Target, the double-stranded RNA-binding domain of ribonuclease 3 from Lactococcus lactis subsp. lactis: DYKTELQEVLQIGGETTISYKILKEEGPAHDRSFVAAVFNNGKELGRGLGKSKKVAEQKAAENAIKGQNH

Starting antibody Fv: VH: QLQLQESGPGLVKPSETLTLTCTVSGGSLLSIRTAWVWIRQPPGKGLEWIGHIYYNLTTFYNPSLKSRVTVSVDTSKNQFSLKLNSVAATDTALYYCARLFLGRSTAAFDIWGQGTLVTVSS VL: QSALTQPASVSGSPGQSITISCTGTSSDIGSFDYVSWYQQHPGKAPELMIYKVSTRHSGVSDRFSGSKSGNTASLTISGLQAEDEADYYCSSLTRSGTYVFGGGTKLTVL

Predicted structure:
């Protein structure tokens, strides 16, 4: 679980406030895509694209952990 | 491949400030999975952790050195640095920079520089 | 600061197994699985051998294994070989976000 791993890694480095936001929804109603971003203390760490909000958030966490260029 | 190389003076006079720089090649300096570390080893003695700095510039220092030590980052040069004030003979040591790798329940020094000997002598 | 306690030296003959202990407190080894082991040959930088108590770093022989019980971590080297002769250090994260090393153990292969 990348959201759990991100939380563990950031907590090692000190106090954290981790939040997720859905930045936009794209595509037709039967085939929507979501862009999520993850933040630590208000600073964006990564973004993810997914067919659900939950998948997009997991992808955002994965991309934050692995680096920003995906 | 990620590589670390220490640089700085080999000889420093007592009471002066020691400044060392570690140049990071083959990787980004600011990464959530990474902190940058200074570790030293007096001749014939064991390893002593000095301090480290995280991607968000948060620092942690060895309590015995905390009053004299600063670790910092220069992203434009992909370098991080150690300043140790008011050095004495007991600060003579081989100084290493290293990477602190972070993961799930993981925090370890997985990449080390070659080390640079600093002698404090008048 | 509270260093992790290691024996100053251990010895063994080729082919034997030896164990190096590393004792800390409930504020470091007892609280976390952030225990690592480093091997240092003379004149060389330390190299990571084991992290996360028992996970071998890439390229490390399966003759090396790690474990912990309570506040004590252990490094075991089986099938002892001449090249294992080195200094060994344990390390751990503490609850205050700092790191500590053990004092080091010199392994002699007789």
């Amino acid at each position: 679980d990348y959201k759990t791993e991100l939380q563990e890694v950031l907590q090692i480095g000190g106090e954290t406030t981790i939040s997720y936001k859905i930045l936009k929804e794209e595509g037709p109603a039967h085939d929507r895509s979501f862009v999520a971003a993850v933040f630590n203390n208000g600073k964006e760490l990564g973004r993810g694209l997914g067919k659900s909000k939950k998948v997009a958030e997991q992808k955002a966490a994965e991309n934050a952990i692995k680096g920003q260029n995906h | 491949q990620l590589q670390l190389q220490e640089s700085g003076p080999g000889l420093v006079k007592p009471s002066e400030t020691l400044t060392l720089t570690c140049t990071v090649s083959g990787g980004s300096l600011l990464s959530i999975r990474t902190a940058w570390v200074w570790i030293r080893q007096p001749p014939g003695k064991g390893l002593e952790w000095i301090g480290h700095i995280y991607y968000n510039l948060t620092t942690f220092y060895n309590p015995s050195l905390k009053s004299r030590v600063t670790v910092s980052v220069d992203t434009s040069k992909n370098q991080f640095s150690l300043k140790l004030n008011s050095v004495a003979a007991t600060d003579t040591a081989l100084y290493y920079c290293a990477r602190l790798f972070l993961g799930r329940s993981t925090a370890a020094f997985d990449i080390w520089g070659q080390g640079t000997l600093v002698t404090v002598s008048s | 600061q509270s260093a992790l306690t290691q024996p100053a030296s251990v010895s063994g003959s080729p082919g034997q197994s030896i164990t190096i202990s590393c004792t800390g407190t409930s504020s470091d080894i007892g609280s976390f699985d952030y225990v690592s082991w480093y091997q240092q040959h003379p004149g060389k930088a330390p190299e990571l051998m084991i992290y996360k108590v028992s996970t071998r770093h890439s390229g490390v022989s399966d003759r090396f294994s790690g474990s912990k019980s309570g506040n004590t971590a252990s490094l075991t080297i089986s099938g002892l070989q001449a090249e294992d002769e080195a200094d060994y250090y344990c390390s751990s994260l503490t609850r205050s976000g700092t790191y500590v090393f053990g004092g080091g153990t010199k392994l002699t292969v007789l």

The site centred on the target helix running from Thr4 to Gly13, together with Asn40 and Leu45 on the strands and the helical Ala64 and Ile65. It offered a largely aliphatic surface bordered by glutamates. Binder residues carry H: or L: for the heavy or light chain and are numbered sequentially along each; target residues have no prefix. None of these antibodies was made or assayed, and all structures and binding effects were computed.

## Mutant 1: H:T106F/L:T94I

H:Thr106 in CDR-H3 grazed Ile12, while L:Thr94 in CDR-L3 had no consistent target contact. Making both more hydrophobic was predicted to weaken binding, so the starting Fv remained the working design. The mutant could not be placed reliably on the target, leaving the cause unclear.

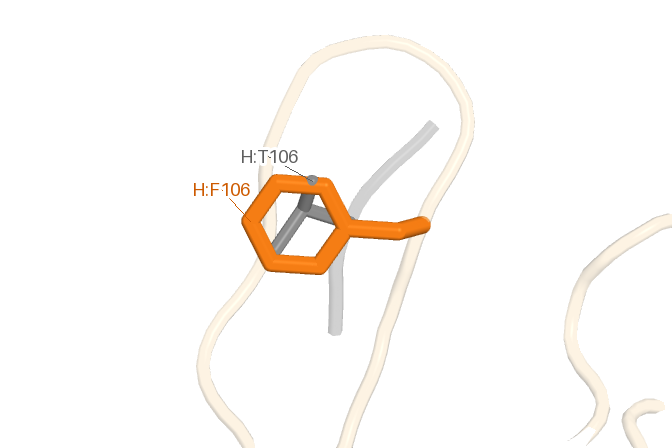
H:T106F, with the old side chain gray and the new one orange; target residues, blue in other close-ups, are too distant to appear. The close-ups each come from a single predicted structure, whose polar contacts are dashed; the description keeps to bonds found in a majority of the models.

## Mutant 2: H:S31L/L:G30R

Neither H:Ser31 in CDR-H1 nor L:Gly30 in CDR-L1 steadily engaged the target. This pair came out ahead in the prediction and was carried forward. H:Leu31 brushed Gly67, and L:Arg30 lightly touched Gln11 and Ile12. Elsewhere, H:Arg104 gained packing against Glu8, while H:Tyr54 lost its hydrogen bond to the Ile12 backbone. Such light new contacts suggested an indirect benefit, attributable to neither mutation alone.

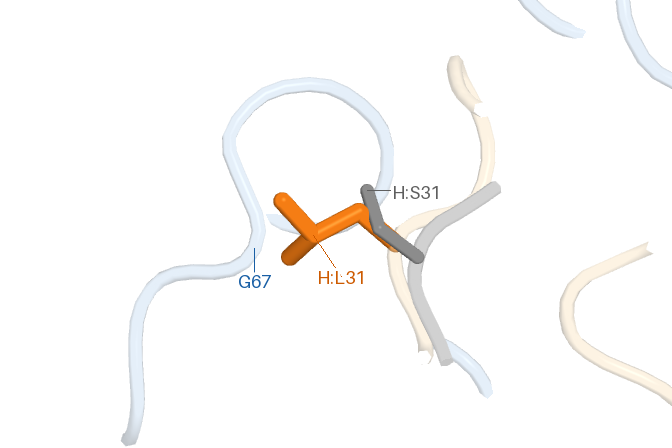
H:S31L beside target Gly67.

## Mutant 3: L:Y34W

L:Tyr34 in CDR-L1 rested against Ile12. With tryptophan in its place, the Fv was predicted to bind worse, and tyrosine was retained. No dependable binding geometry emerged, although the larger indole may have fitted less easily beside the helix.

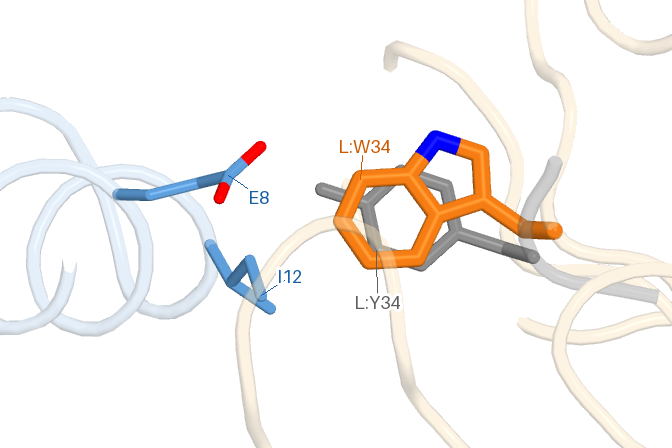
L:Y34W with target Glu8 and Ile12.

## Mutant 4: H:Y54L/H:L102V

H:Tyr54 in CDR-H2 covered Gly13, and H:Leu102 in CDR-H3 lay against Val9 and Ile12. Shrinking both gave a predicted loss, and the mutant was set aside. The new residues kept the same partners, so no missing contact explained the result. The smaller side chains perhaps buried the helix surface less completely.

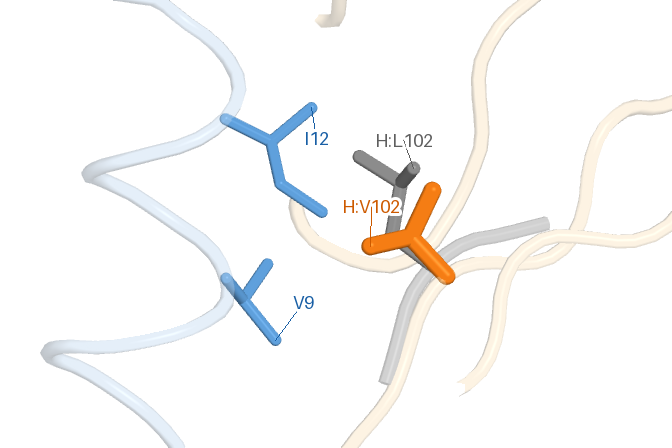
H:L102V with target Val9 and Ile12.

## Mutant 5: H:L102F/H:R104W

Aromatic residues replaced H:Leu102, the partner of Val9 and Ile12, and H:Arg104, which lay along Glu5 and Glu8 and formed a salt bridge with the latter. The mutant came out far behind in the prediction. Its placement was uncertain, but tryptophan could not have preserved the salt bridge, and two bulky rings may have crowded CDR-H3.

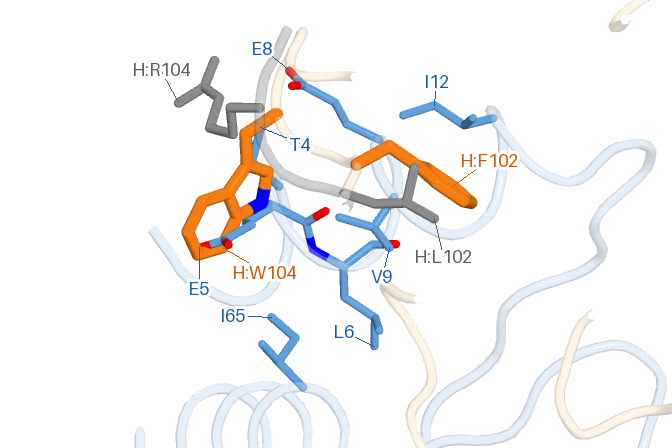
H:L102F/H:R104W overlaid on the working design's pose, with target Thr4, Glu5, Leu6, Glu8, Val9, Ile12 and Ile65.

## Mutant 6: H:A35Q/L:G97R

H:Ala35 in CDR-H1 and L:Gly97 in CDR-L3 both lacked a regular partner on the target. The longer replacements were predicted to strengthen binding and joined the working design. L:Arg97 formed a salt bridge with Glu15, hydrogen-bonded to the backbones of Gln11 and Gly14, and lay against Ile12 and Gly14. H:Gln35 only skimmed Ile12 and Gly13. Arginine suits the exposed carbonyls at a helix's C-terminal end, which offered a plausible explanation, although the mutations were never separated.

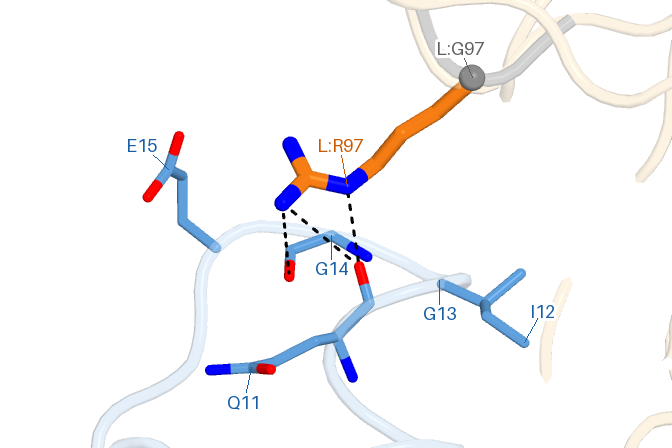
L:G97R with target residues Gln11 through Glu15.

## Mutant 7: H:R33H/H:Y55R

H:Arg33 in CDR-H1 formed a salt bridge with Glu5 and leaned on Ile65. H:Tyr55 in CDR-H2 covered Leu10 and Leu45 and hydrogen-bonded to Asn40. Replacing both produced a large predicted loss. H:His33 made only glancing contact with Val9 and Ile65, as did H:Arg55 with Leu10 and Asn40. H:Ile32, H:Arg104 and L:Arg97 also lost some packing. New hydrogen bonds to Glu8 from L:Tyr34 and the H:Ser105 backbone apparently could not compensate.

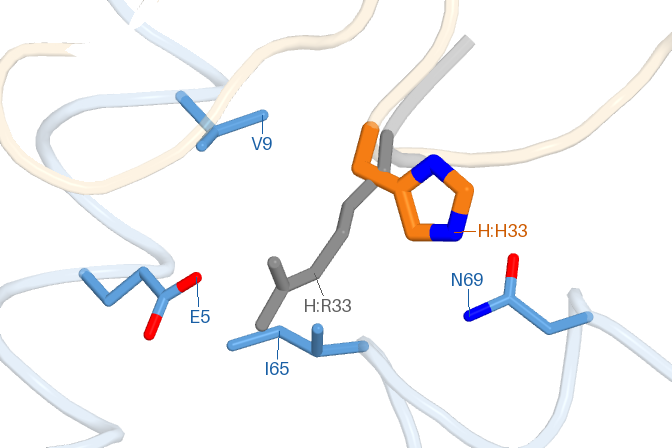
H:R33H with target Glu5, Val9, Ile65 and Asn69.

## Mutant 8: H:R33G/L:V53G

Glycine replaced both H:Arg33, which engaged Glu5 and Ile65, and L:Val53 in CDR-L2, which had no stable target contact. The mutant was predicted to bind far worse, and no reliable complex was obtained. Removal of the salt bridge was a likely contributor, though added loop flexibility may also have mattered.

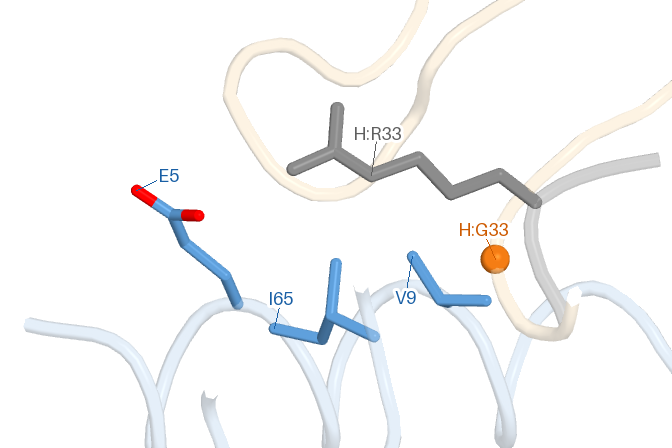
H:R33G with target Glu5, Val9 and Ile65.

## Mutant 9: H:G103P/H:S105G

Within CDR-H3, H:Gly103 just reached Val9 and Ile12, and H:Ser105 grazed Glu8. The pair was predicted to be harmful and was not kept. H:Pro103 packed against Val9, the H:Gly105 backbone hydrogen-bonded to Glu8, and L:Arg97 gained a hydrogen bond to the Ile12 backbone. However, H:Arg104 lost its salt bridge and its packing against both glutamates, suggesting that a reshaped loop surrendered more than it gained.

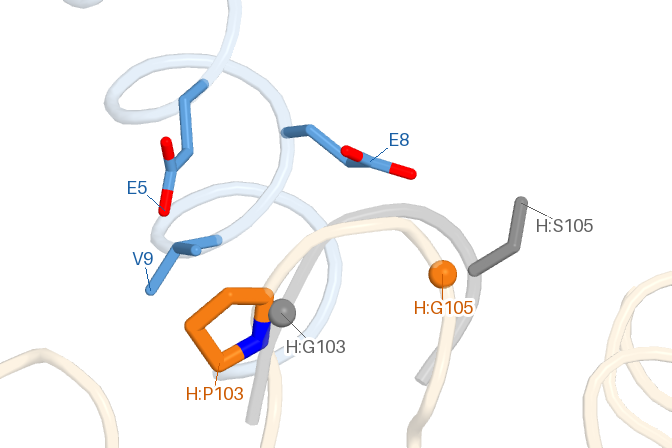
H:G103P/H:S105G with target Glu5, Glu8 and Val9.

## Mutant 10: H:G103V

H:Gly103, in marginal contact with Val9 and Ile12, was next changed alone. Valine was predicted to weaken binding greatly, and its contacts could not be assigned. Together with the proline mutant, this suggested that the loop needed glycine's small size or backbone freedom.

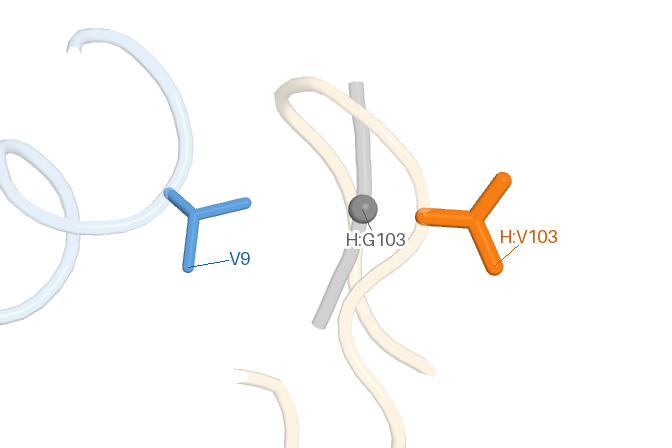
H:G103V beside target Val9.

## Mutant 11: H:Y55S

This mutation removed the phenol ring through which H:Tyr55 reached Leu10, Leu45 and Asn40. It came out behind the working design in the prediction. Serine made no lasting target contact, and H:Ile32 lost its packing against Leu10. A hydroxyl on so short a side chain probably could not replace tyrosine's reach and nonpolar surface.

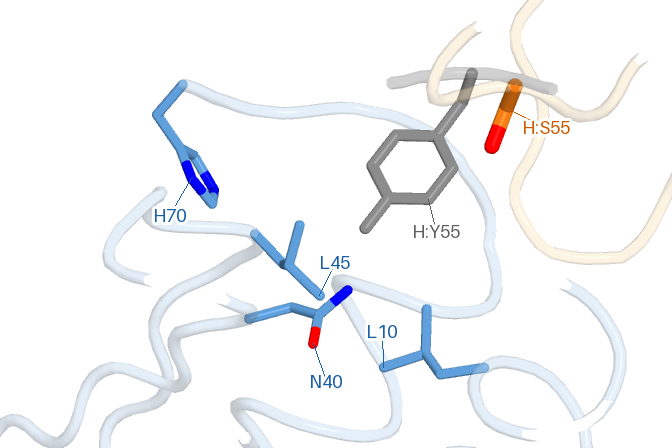
H:Y55S with target Leu10, Asn40, Leu45 and His70.

## Mutant 12: H:F60E/L:Y34W

H:Phe60 in CDR-H2 sat against Gly13, and L:Tyr34 against Ile12. Their joint replacement brought a predicted loss. L:Trp34 still contacted Ile12, but H:Glu60 found no steady partner, plausibly because a carboxylate covers glycine less well than a flat ring. Since L:Y34W had been unfavourable alone, the glutamate's share remained uncertain.

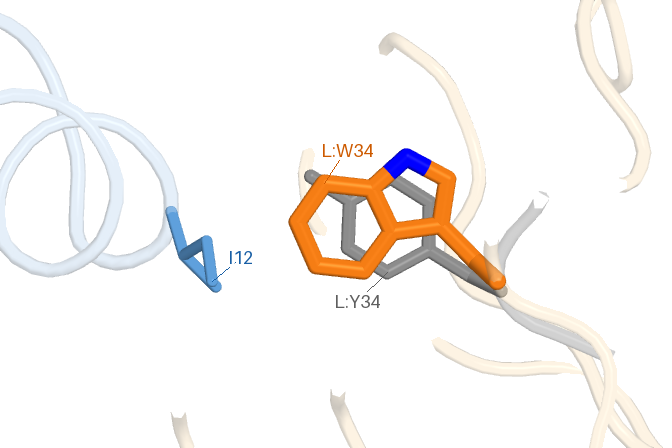
L:Y34W beside target Ile12.

## Mutant 13: H:L31Y/H:I32V

In CDR-H1, H:Leu31 brushed Gly67, while H:Ile32 nestled among Leu6, Leu10, Leu45 and Ala64. The pair was predicted to be harmless but offered no clear gain, so the working design stood. H:Tyr31 hydrogen-bonded to the Ile65 backbone and lay along Ile65, Lys66 and Gly67. H:Val32 kept Leu10 and Leu45 but exchanged Leu6 and Ala64 for Ile65. Elsewhere, H:Arg33 gained a hydrogen bond to the Ile65 backbone and H:Tyr55 reached Lys43, while L:Arg97 lost its packing against Ile12. Gains and losses appeared to cancel.

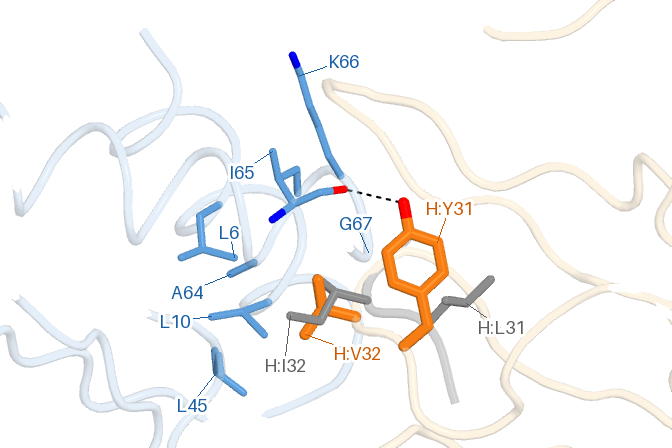
H:L31Y/H:I32V with target Leu6, Leu10, Leu45 and Ala64 through Gly67.

## Mutant 14: H:T34Y

H:Thr34 in CDR-H1 had no persistent contact with the target. Tyrosine gave a predicted gain and was adopted. It made no steady contact either, so direct interactions did not explain the result. It may have supported the loop carrying H:Ile32 and H:Arg33.

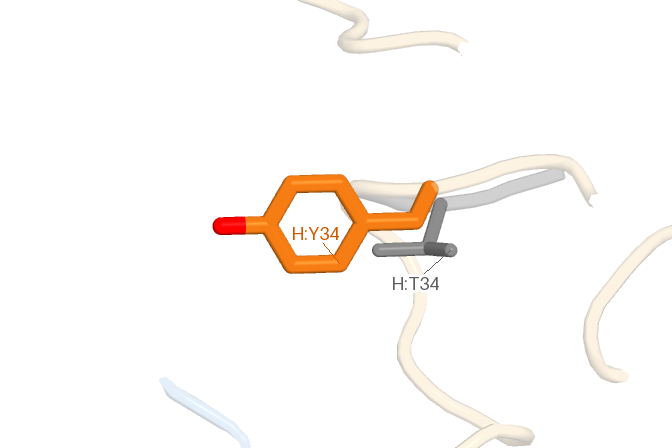
H:T34Y, with no target residue near enough to be drawn.

## Mutant 15: H:R33K/H:L102Y

H:Arg33 still paired with Glu5, and H:Leu102 still met Val9 and Ile12. With lysine and tyrosine substituted, the Fv was predicted to bind much worse and was not retained. No trustworthy bound arrangement emerged. Lysine preserved the charge but not arginine's hydrogen-bonding geometry, and tyrosine may have been too bulky; either could have contributed.

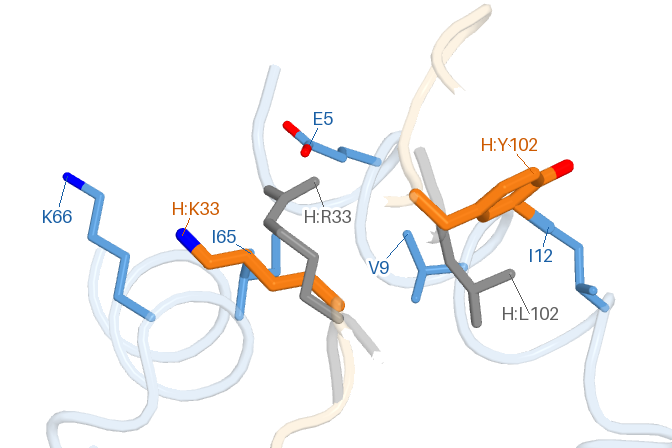
H:R33K/H:L102Y with target Glu5, Val9, Ile12, Ile65 and Lys66.

## The final design and the target's preferences

Mutant 14 was the best overall. It carried H:S31L/H:T34Y/H:A35Q/L:G30R/L:G97R and was predicted to bind far better than the starting Fv, with a confidently modelled interface.

Final sequence: VH: QLQLQESGPGLVKPSETLTLTCTVSGGSLLLIRYQWVWIRQPPGKGLEWIGHIYYNLTTFYNPSLKSRVTVSVDTSKNQFSLKLNSVAATDTALYYCARLFLGRSTAAFDIWGQGTLVTVSS VL: QSALTQPASVSGSPGQSITISCTGTSSDIRSFDYVSWYQQHPGKAPELMIYKVSTRHSGVSDRFSGSKSGNTASLTISGLQAEDEADYYCSSLTRSRTYVFGGGTKLTVL

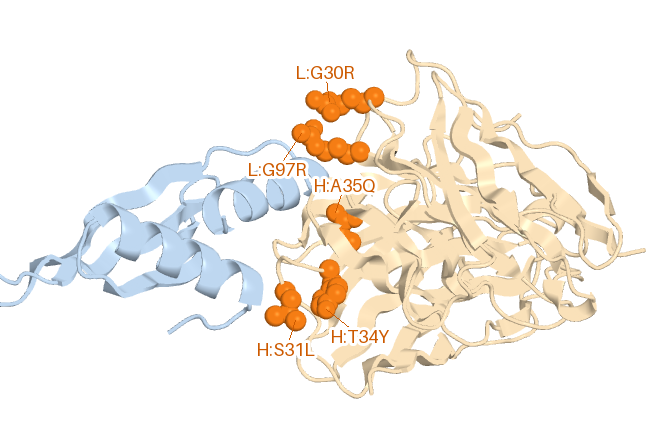
The final complex, with the target pale blue, the binder pale orange and side chains that differ from the start as orange spheres.

The predictions favoured a closely fitted hydrophobic centre. Aliphatic H:Ile32 met Leu6, Leu10, Leu45 and Ala64, while H:Leu102 covered Val9 and shared Ile12 with L:Tyr34 and L:Leu93. H:Tyr55 supplied both a ring for Leu10 and Leu45 and a hydrogen bond to Asn40, and the rings of H:Tyr54 and H:Phe60 lay over Gly13 and Gly14, respectively. Around this centre, the favoured design matched glutamates with arginines: H:Arg33 with Glu5, H:Arg104 with Glu8 and L:Arg97 with Glu15.

Single mutations gave the clearest predicted preferences: tyrosine over threonine at H:34, over serine at H:55 and over tryptophan at L:34, and glycine over valine at H:103. Paired mutations argued less directly against replacing H:Arg33, resizing H:Leu102 or disturbing H:Arg104, even when new contacts formed in exchange.